# Reading the interface of a minibinder against a Xanthomonas DUF6959 protein

The target is a DUF6959 family protein from Xanthomonas, possibly a single domain of it.

Target sequence: MKRKATVTIYGDLGNNIALHFPERRGPAVAIQKDTLKSIIEDLHFSQSLLSGKKFKDAEDEFRFVIEKLEGIYKDLIKDTAEDFG

The binder is a 94-residue minibinder.

Starting sequence: VRIKKAADLEKAERLADLLGGPPKTLDEIVAALAEVFGVDDPEAVDVVIQSGDKIFFDVYPSESDRSVRRAVAVRMDDDGEVVEVDVRHPRRLQ

This is the structural model for those sequences.
Amino acid sequence: MKRKATVTIYGDLGNNIALHFPERRGPAVAIQKDTLKSIIEDLHFSQSLLSGKKFKDAEDEFRFVIEKLEGIYKDLIKDTAEDFG
Amino acid sequence: VRIKKAADLEKAERLADLLGGPPKTLDEIVAALAEVFGVDDPEAVDVVIQSGDKIFFDVYPSESDRSVRRAVAVRMDDDGEVVEVDVRHPRRLQ
Repeated sequence: MKRKATVTIYGDLGNNIALHFPERRGPAVAIQKDTLKSIIEDLHFSQSLLSGKKFKDAEDEFRFVIEKLEGIYKDLIKDTAEDFG
Repeated sequence: VRIKKAADLEKAERLADLLGGPPKTLDEIVAALAEVFGVDDPEAVDVVIQSGDKIFFDVYPSESDRSVRRAVAVRMDDDGEVVEVDVRHPRRLQ
């Protein structure tokens, strides 16, 4: 089922787009398919290091992925702060 | 320029050499990545997220095999000078 909606776009149209559906309480981020896939793949890689008992390497790889996700979240908050801050 | 993590020390050192010194624009960083990984397609270097002082990239060295992916991060100081590069192990898509 396809839907059409009007949204408010915040900031640049990059790989992670801050937006708001007027019917929803809070803003959201649209993550490009390839970006989401790469994050999932990085998590799988990090998990494989745990299975291989490379615990220090696994911790470091998980931190790398966490920093990416935190960056996406912080950009969303910064871009939407004027309306939702 | 400090090398935080390297899967290929030669590539990390080359990247550090290209990015050291005066501040670099995003386009200059992308060009350095393209040179280090031997890619000529501008779409082979994807800017995943630029957050504060850190930019995350995905590099696809092979156009014929996009499951081969290199994750890279570059950190800048307050003046915009590159101070750290982080080249991760190759990634494979499942």

The target's site is mostly helical. It includes acidic residues (Glu41, Asp42, Asp60, Glu61, Glu67), the aromatic Phe45 and Phe64, and Lys68, with Asn15 and Asn16 on a loop and strand.

All structures and binding outcomes here are computer predictions, not measurements. Each variant is compared with the baseline, the best design so far. Substitutions and headings refer to binder positions, and substitutions made together share one outcome.

## 1. Positions 56, 69 and 93

If tyrosine in place of Phe56, lysine in place of Arg69 and valine in place of Leu93 were the only differences from the starting design, would binding stay the same?

No, it is predicted to increase. Lys69 keeps the loop's salt bridges to target Glu41 and Asp42 without sitting near target Lys68, which may relieve repulsion. Tyr56 still rests on target Phe64 and Lys68, while the shorter Val93 keeps touching target Glu41 but leaves Lys37. This variant becomes the baseline.

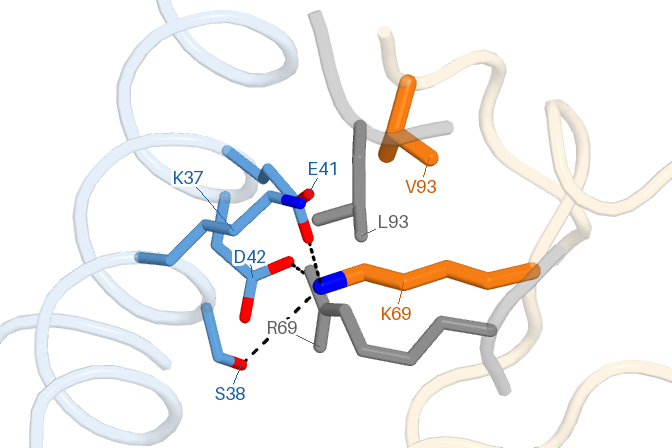
Lysine in place of Arg69 and valine in place of Leu93 near target Lys37, Ser38, Glu41 and Asp42, with old side chains gray, new ones orange and target residues blue. In every panel, a dashed line is a polar contact in that particular model; the text follows the consensus of the predictions, so the two can differ.

## 2. Positions 49, 51 and 73

Would a variant with aspartate in place of Ile49, alanine in place of Ser51 and glycine in place of Ala73 outcompete the baseline?

Yes, the prediction is that it would. On the first strand, Asp49 adds a hydrogen bond to target Asn16, suggesting that a polar group suits this spot. Ala51 gives up a hydrogen bond to target Gly71 but now lies against both it and target Ile72. Gly73 only grazes target Phe64. All three substitutions join the baseline.

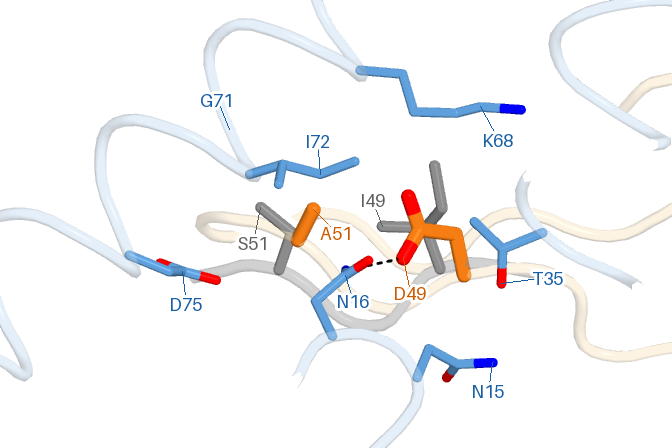
Aspartate in place of Ile49 and alanine in place of Ser51, near target Asn16, Gly71 and Ile72.

## 3. Positions 5, 6 and 86

Do serine in place of Lys5, glycine in place of Ala6 and asparagine in place of Asp86 strengthen the binder's hold?

No, predicted binding stays roughly level. Ser5 removes a positive charge near target Lys56 and hydrogen-bonds to target Asp60, but Gly6 loses contact with that aspartate, so the effects may cancel. Asn86 touches target Phe64 as before. The baseline stands.

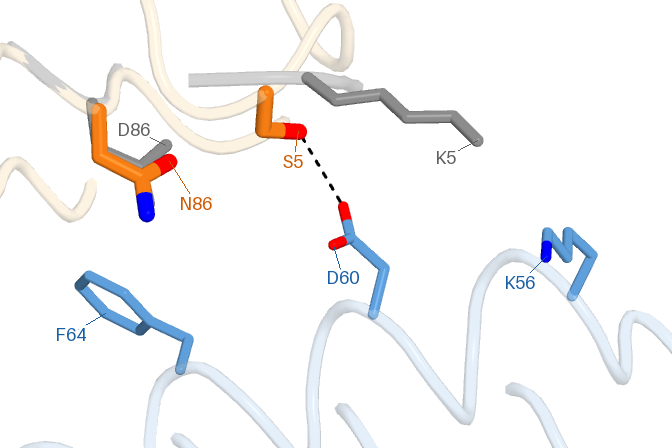
Serine in place of Lys5 and asparagine in place of Asp86, with target Lys56, Asp60 and Phe64.

## 4. Positions 50, 72 and 93

Is the binder worse with tyrosine in place of Gln50, methionine in place of Val72 and aspartate in place of Val93?

Yes, it is predicted to bind far worse. Asp93 brings negative charge to target Glu41, where valine simply made contact, so repulsion is a plausible cause. Position 50's backbone hydrogen bond shifts from target Asn15 to Asn16, and position 72 remains peripheral.

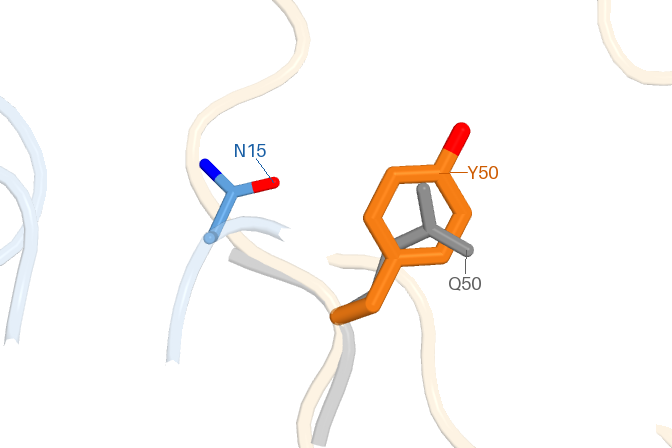
Tyrosine in place of Gln50, beside target Asn15.

## 5. Positions 48, 49 and 91

What happens to binding with histidine in place of Val48, glutamate in place of Asp49 and tyrosine in place of Arg91?

Predicted binding drops sharply. His48 adds hydrogen bonds to target Ser38 and Lys68, and Glu49 keeps the bond to target Asn16. Tyr91 hydrogen-bonds to target Asp42 but forfeits arginine's salt bridges to Asp42 and Glu61. The new bonds may be poor compensation for that charge pairing.

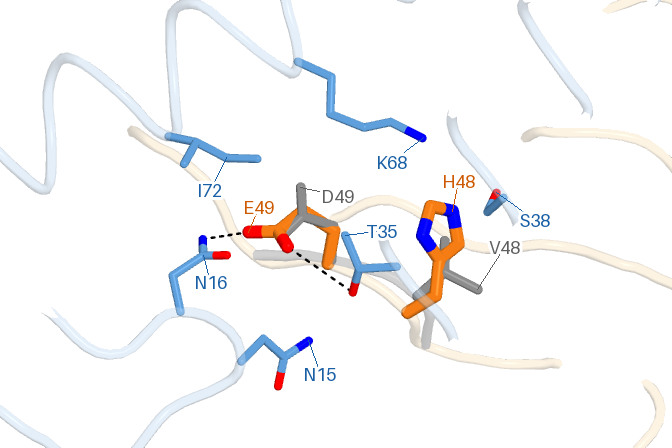
Histidine in place of Val48 and glutamate in place of Asp49, near target Asn16, Ser38 and Lys68.

## 6. Positions 6, 71 and 91

Are valine in place of Ala6, histidine in place of Ala71 and glutamate in place of Arg91 bad news for binding?

Yes, very bad news in the prediction. Glu91 exchanges the loop's salt bridges for likely repulsion from target Glu41 and Asp42. Despite being larger, Val6 and His71 lose the alanines' respective contacts with target Asp60 and Phe64.

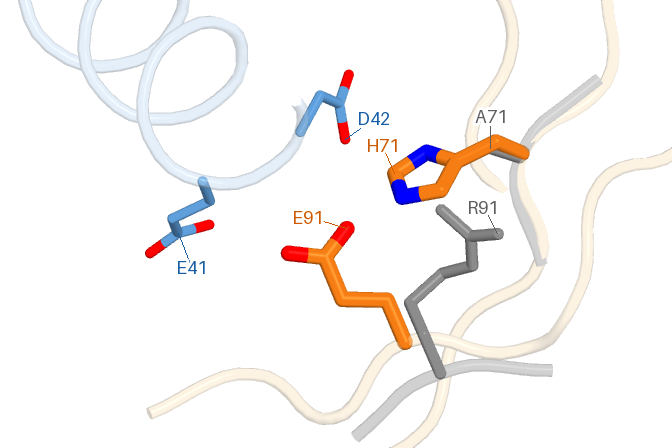
Glutamate in place of Arg91 and histidine in place of Ala71, with target Glu41 and Asp42 and the old binder laid onto the new pose.

## 7. Positions 51, 69 and 72

With asparagine in place of Ala51, asparagine in place of Lys69 and isoleucine in place of Val72, would binding stay the same?

No, it is expected to decrease. Asn51 keeps alanine's contacts, and the binder's Ile72 loses only a marginal one. The likelier cost is the short, neutral Asn69, which no longer engages target Glu41 and Asp42.

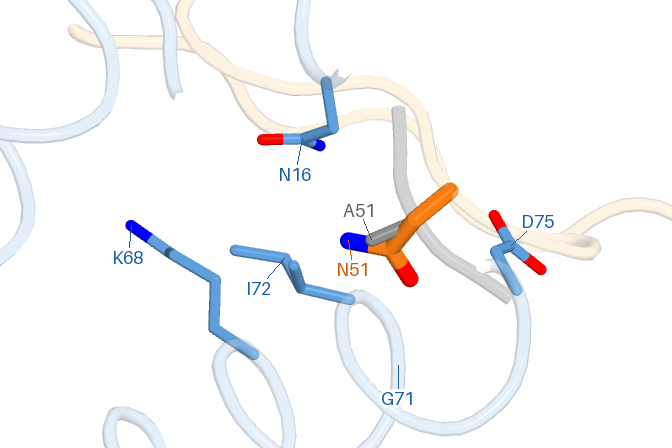
Asparagine in place of Ala51, near target Gly71 and Ile72.

## 8. Positions 49, 52 and 88

Would proline in place of Asp49, glutamate in place of Gly52 and lysine in place of Arg88 let the binder outcompete the baseline?

No, it is predicted to lose. Pro49 drops the hydrogen bond to target Asn16, and neighboring Val48 loses its backbone bond to target Thr35, perhaps because proline distorts the strand. Glu52 keeps its backbone bond to target Asp75. Lys88 forms its salt bridge with target Asp60 instead of Glu61.

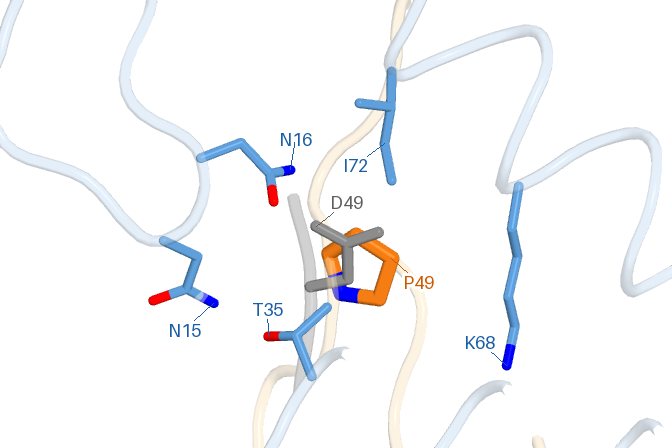
Proline in place of Asp49, near target Asn16, Thr35 and Lys68.

## 9. Positions 69, 86 and 88

Do glutamine in place of Lys69, proline in place of Asp86 and glutamine in place of Arg88 tighten binding?

No, modelled binding is much weaker. Gln69 makes no lasting contact, and Gln88 offers target Glu61 a hydrogen bond instead of a salt bridge. Removing both positive charges from an acidic face probably hurts. Pro86 still touches target Phe64, though it may strain its strand.

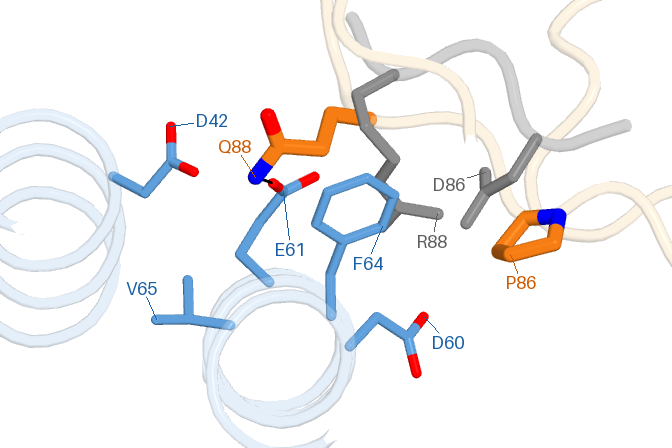
Glutamine in place of Arg88 and proline in place of Asp86, near target Glu61 and Phe64.

## 10. Positions 49, 51 and 69

Do alanine in place of Asp49, phenylalanine in place of Ala51 and glutamate in place of Lys69 make a worse binder?

Yes, far worse by prediction. Glu69 faces target Asp42 with the same charge, probably turning attraction into repulsion. Little Ala49 loses the bond to target Asn16 and the packing against Thr35 and Lys68. Phe51 trades contact with target Ile72 for Asp75.

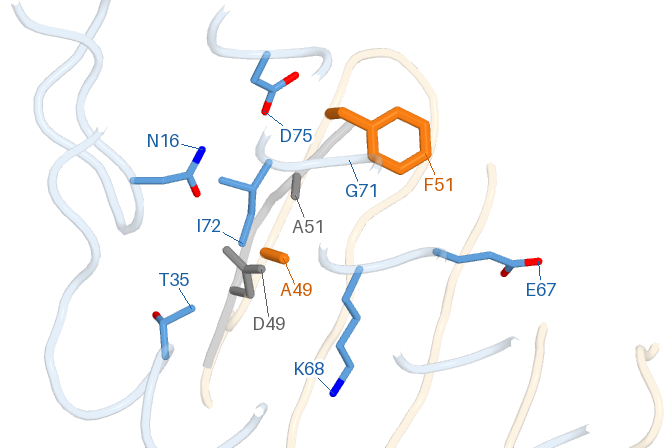
Phenylalanine in place of Ala51 and alanine in place of Asp49, near target Asn16, Gly71 and Asp75.

## 11. Positions 58, 69 and 91

How does binding respond to glutamate in place of Asp58, arginine in place of Lys69 and tyrosine in place of Arg91?

Computed binding decreases. Glu58 keeps the hydrogen bond to target Ser38, and Arg69 keeps lysine's salt bridges. Tyr91 still lies against target Phe45 but cannot pair charges with Asp42 and Glu61, making it the leading suspect.

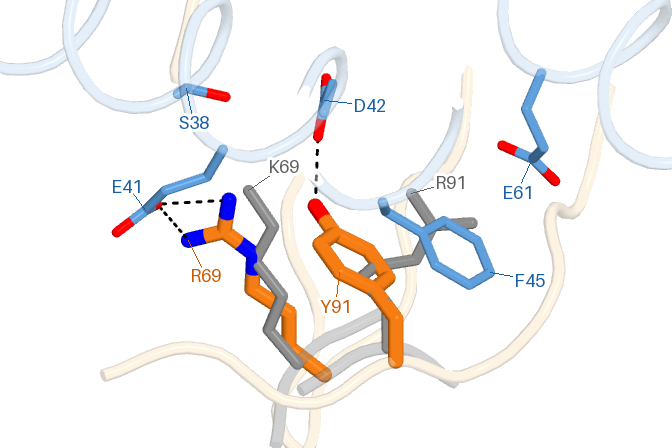
Arginine in place of Lys69 and tyrosine in place of Arg91, near target Glu41, Asp42, Phe45 and Glu61.

## 12. Positions 69, 88 and 90

Are serine in place of Lys69, glutamate in place of Arg88 and glutamate in place of Pro90 bad news for binding?

Yes, a large loss is predicted. Ser69 loses the salt bridges to target Glu41 and Asp42, and Glu88 puts like charge beside target Glu61. Glu90 only brushes target Phe45, as proline does, but adds negative charge to a loop facing acids.

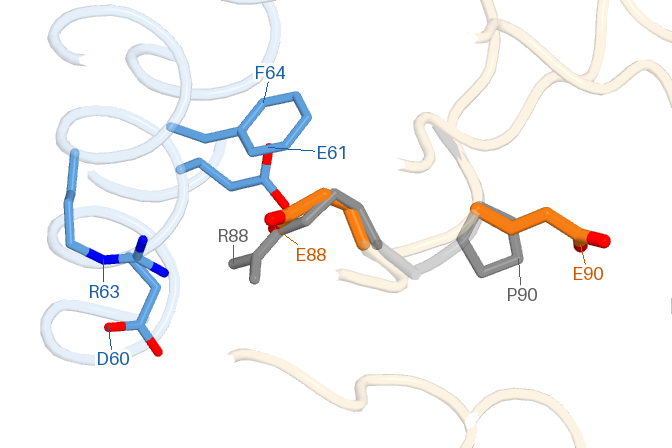
Glutamate in place of both Arg88 and Pro90, with target Asp60, Glu61 and Phe64.

## 13. Positions 47, 56 and 72

Would tyrosine in place of Val47, phenylalanine in place of Tyr56 and methionine in place of Val72 leave binding unchanged?

No, it is predicted to fall. Tyr47 makes fuller contact with target Asn15, Phe56 keeps tyrosine's partners, and Met72 stays peripheral. These contacts do not explain the decline.

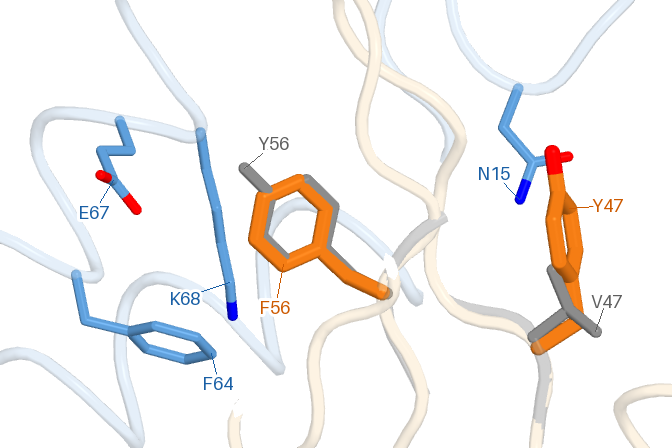
Phenylalanine in place of Tyr56 and tyrosine in place of Val47, with target Asn15, Phe64 and Lys68.

## 14. Positions 5, 56 and 69

Would a variant with glutamine in place of Lys5, isoleucine in place of Tyr56 and glycine in place of Lys69 beat the baseline?

No, it is expected to lose heavily. Gly69 has no side chain to pair with target Glu41 and Asp42. Ile56 still meets target Phe64 and Lys68, though perhaps less well than a flat ring. Gln5 settles against target Asp60.

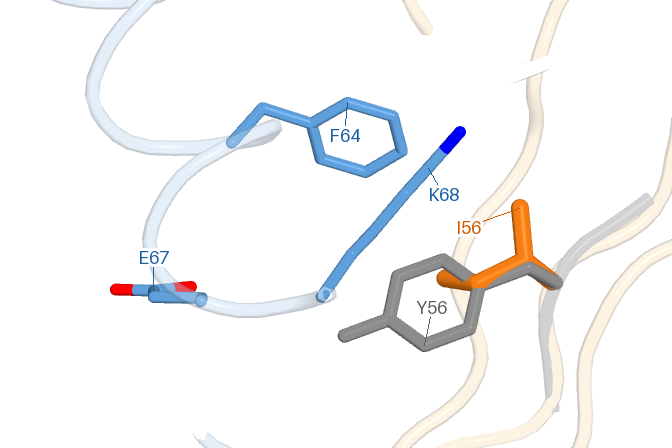
Isoleucine in place of Tyr56, near target Phe64, Glu67 and Lys68.

## 15. Positions 47, 49 and 72

Do threonine in place of Val47, tyrosine in place of Asp49 and isoleucine in place of Val72 strengthen binding?

No, predicted binding is about the same. Tyr49 loses the bond to target Asn16 but hydrogen-bonds to target Lys68 and touches Asn15, which may compensate. Thr47 meets target Asp34 and Ser38, while the binder's Ile72 makes no lasting contact. The baseline is kept.

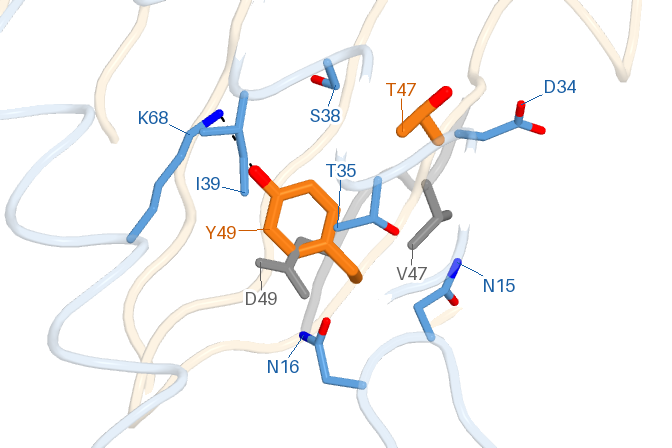
Tyrosine in place of Asp49 and threonine in place of Val47, near target Asn15, Asp34, Ser38 and Lys68.

## 16. Positions 5, 49 and 72

Is the binder worse with tyrosine in place of Lys5, glutamate in place of Asp49 and leucine in place of Val72?

Yes, it is modelled to bind worse. Glu49 still bonds to target Asn16 but leaves Thr35 and Lys68 for target Ile72. Tyr5 gains contacts with target Asp57 and Asp60, and Leu72 stays peripheral. Glutamate may fit less well than aspartate, but no clear cause emerges.

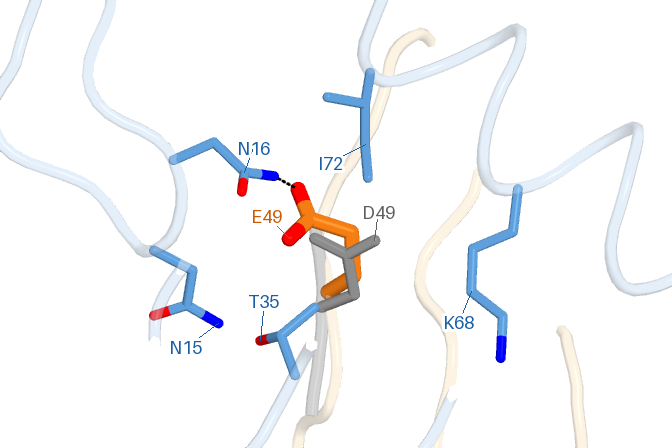
Glutamate in place of Asp49, near target Asn16, Thr35, Lys68 and Ile72.

## 17. Positions 52, 56 and 88

What happens with alanine in place of Gly52, leucine in place of Tyr56 and lysine in place of Arg88?

Predicted binding falls steeply, and the binder cannot be placed reliably on the target. In the baseline, Gly52 bonds through its backbone to target Asp75, Tyr56 rests on target Phe64 and Lys68, and Arg88 pairs with target Glu61. Without a trustworthy structure, which interaction suffers is unknown.

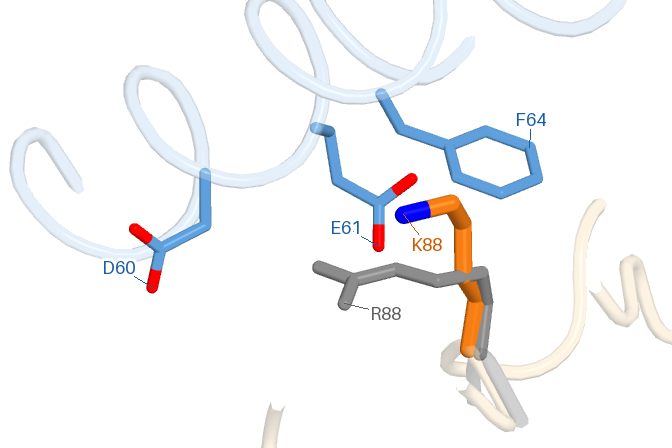
Lysine in place of Arg88, with target Asp60, Glu61 and Phe64 and the variant laid onto the baseline's pose.

## The resulting design

The best design is variant 2, carrying Asp49, Ala51, Tyr56, Lys69, Gly73 and Val93. It is predicted to bind far better than the start, with a confidently modelled interface.

Final sequence: VRIKKAADLEKAERLADLLGGPPKTLDEIVAALAEVFGVDDPEAVDVVDQAGDKIYFDVYPSESDRSVKRAVGVRMDDDGEVVEVDVRHPRRVQ

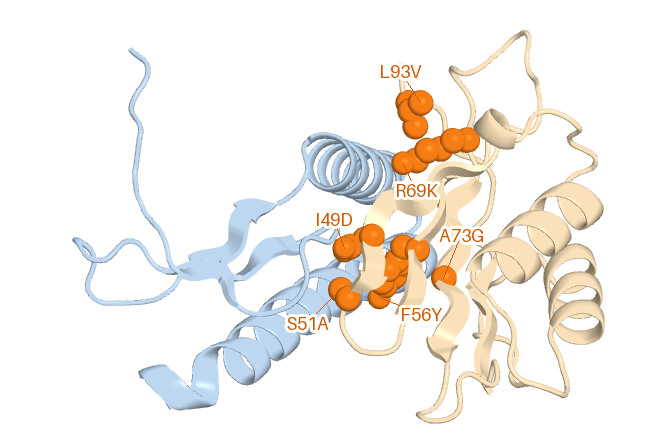
The whole final complex, with the target pale blue, the binder pale orange and side chains that differ from the start as orange spheres.

## What this target wants

The predictions favor long, positive side chains facing the target's acids: binder Lys69 at Glu41 and Asp42, Arg88 at Glu61, and Arg91 at Asp42 and Glu61. Every variant that neutralizes or reverses one of these charges fares worse, though none does so in isolation. Both variants with lysine at 88 also decline.

They also favor an aromatic ring at binder position 56, preferably tyrosine, against target Phe64 and Lys68. Binder positions 48 to 52 contribute backbone hydrogen bonds to target Asn15, Thr35 and Asp75, with small residues preferred at 51 and 52. Position 49 seems to suit a side chain that both packs and hydrogen-bonds, such as aspartate or possibly tyrosine, although both glutamate variants lose ground.

The predictions argue against acids at binder positions 69, 88, 91 and 93, aliphatic residues at 56, and proline at 49. Extra contacts alone do not promise better predicted binding, especially when they come at the cost of a salt bridge.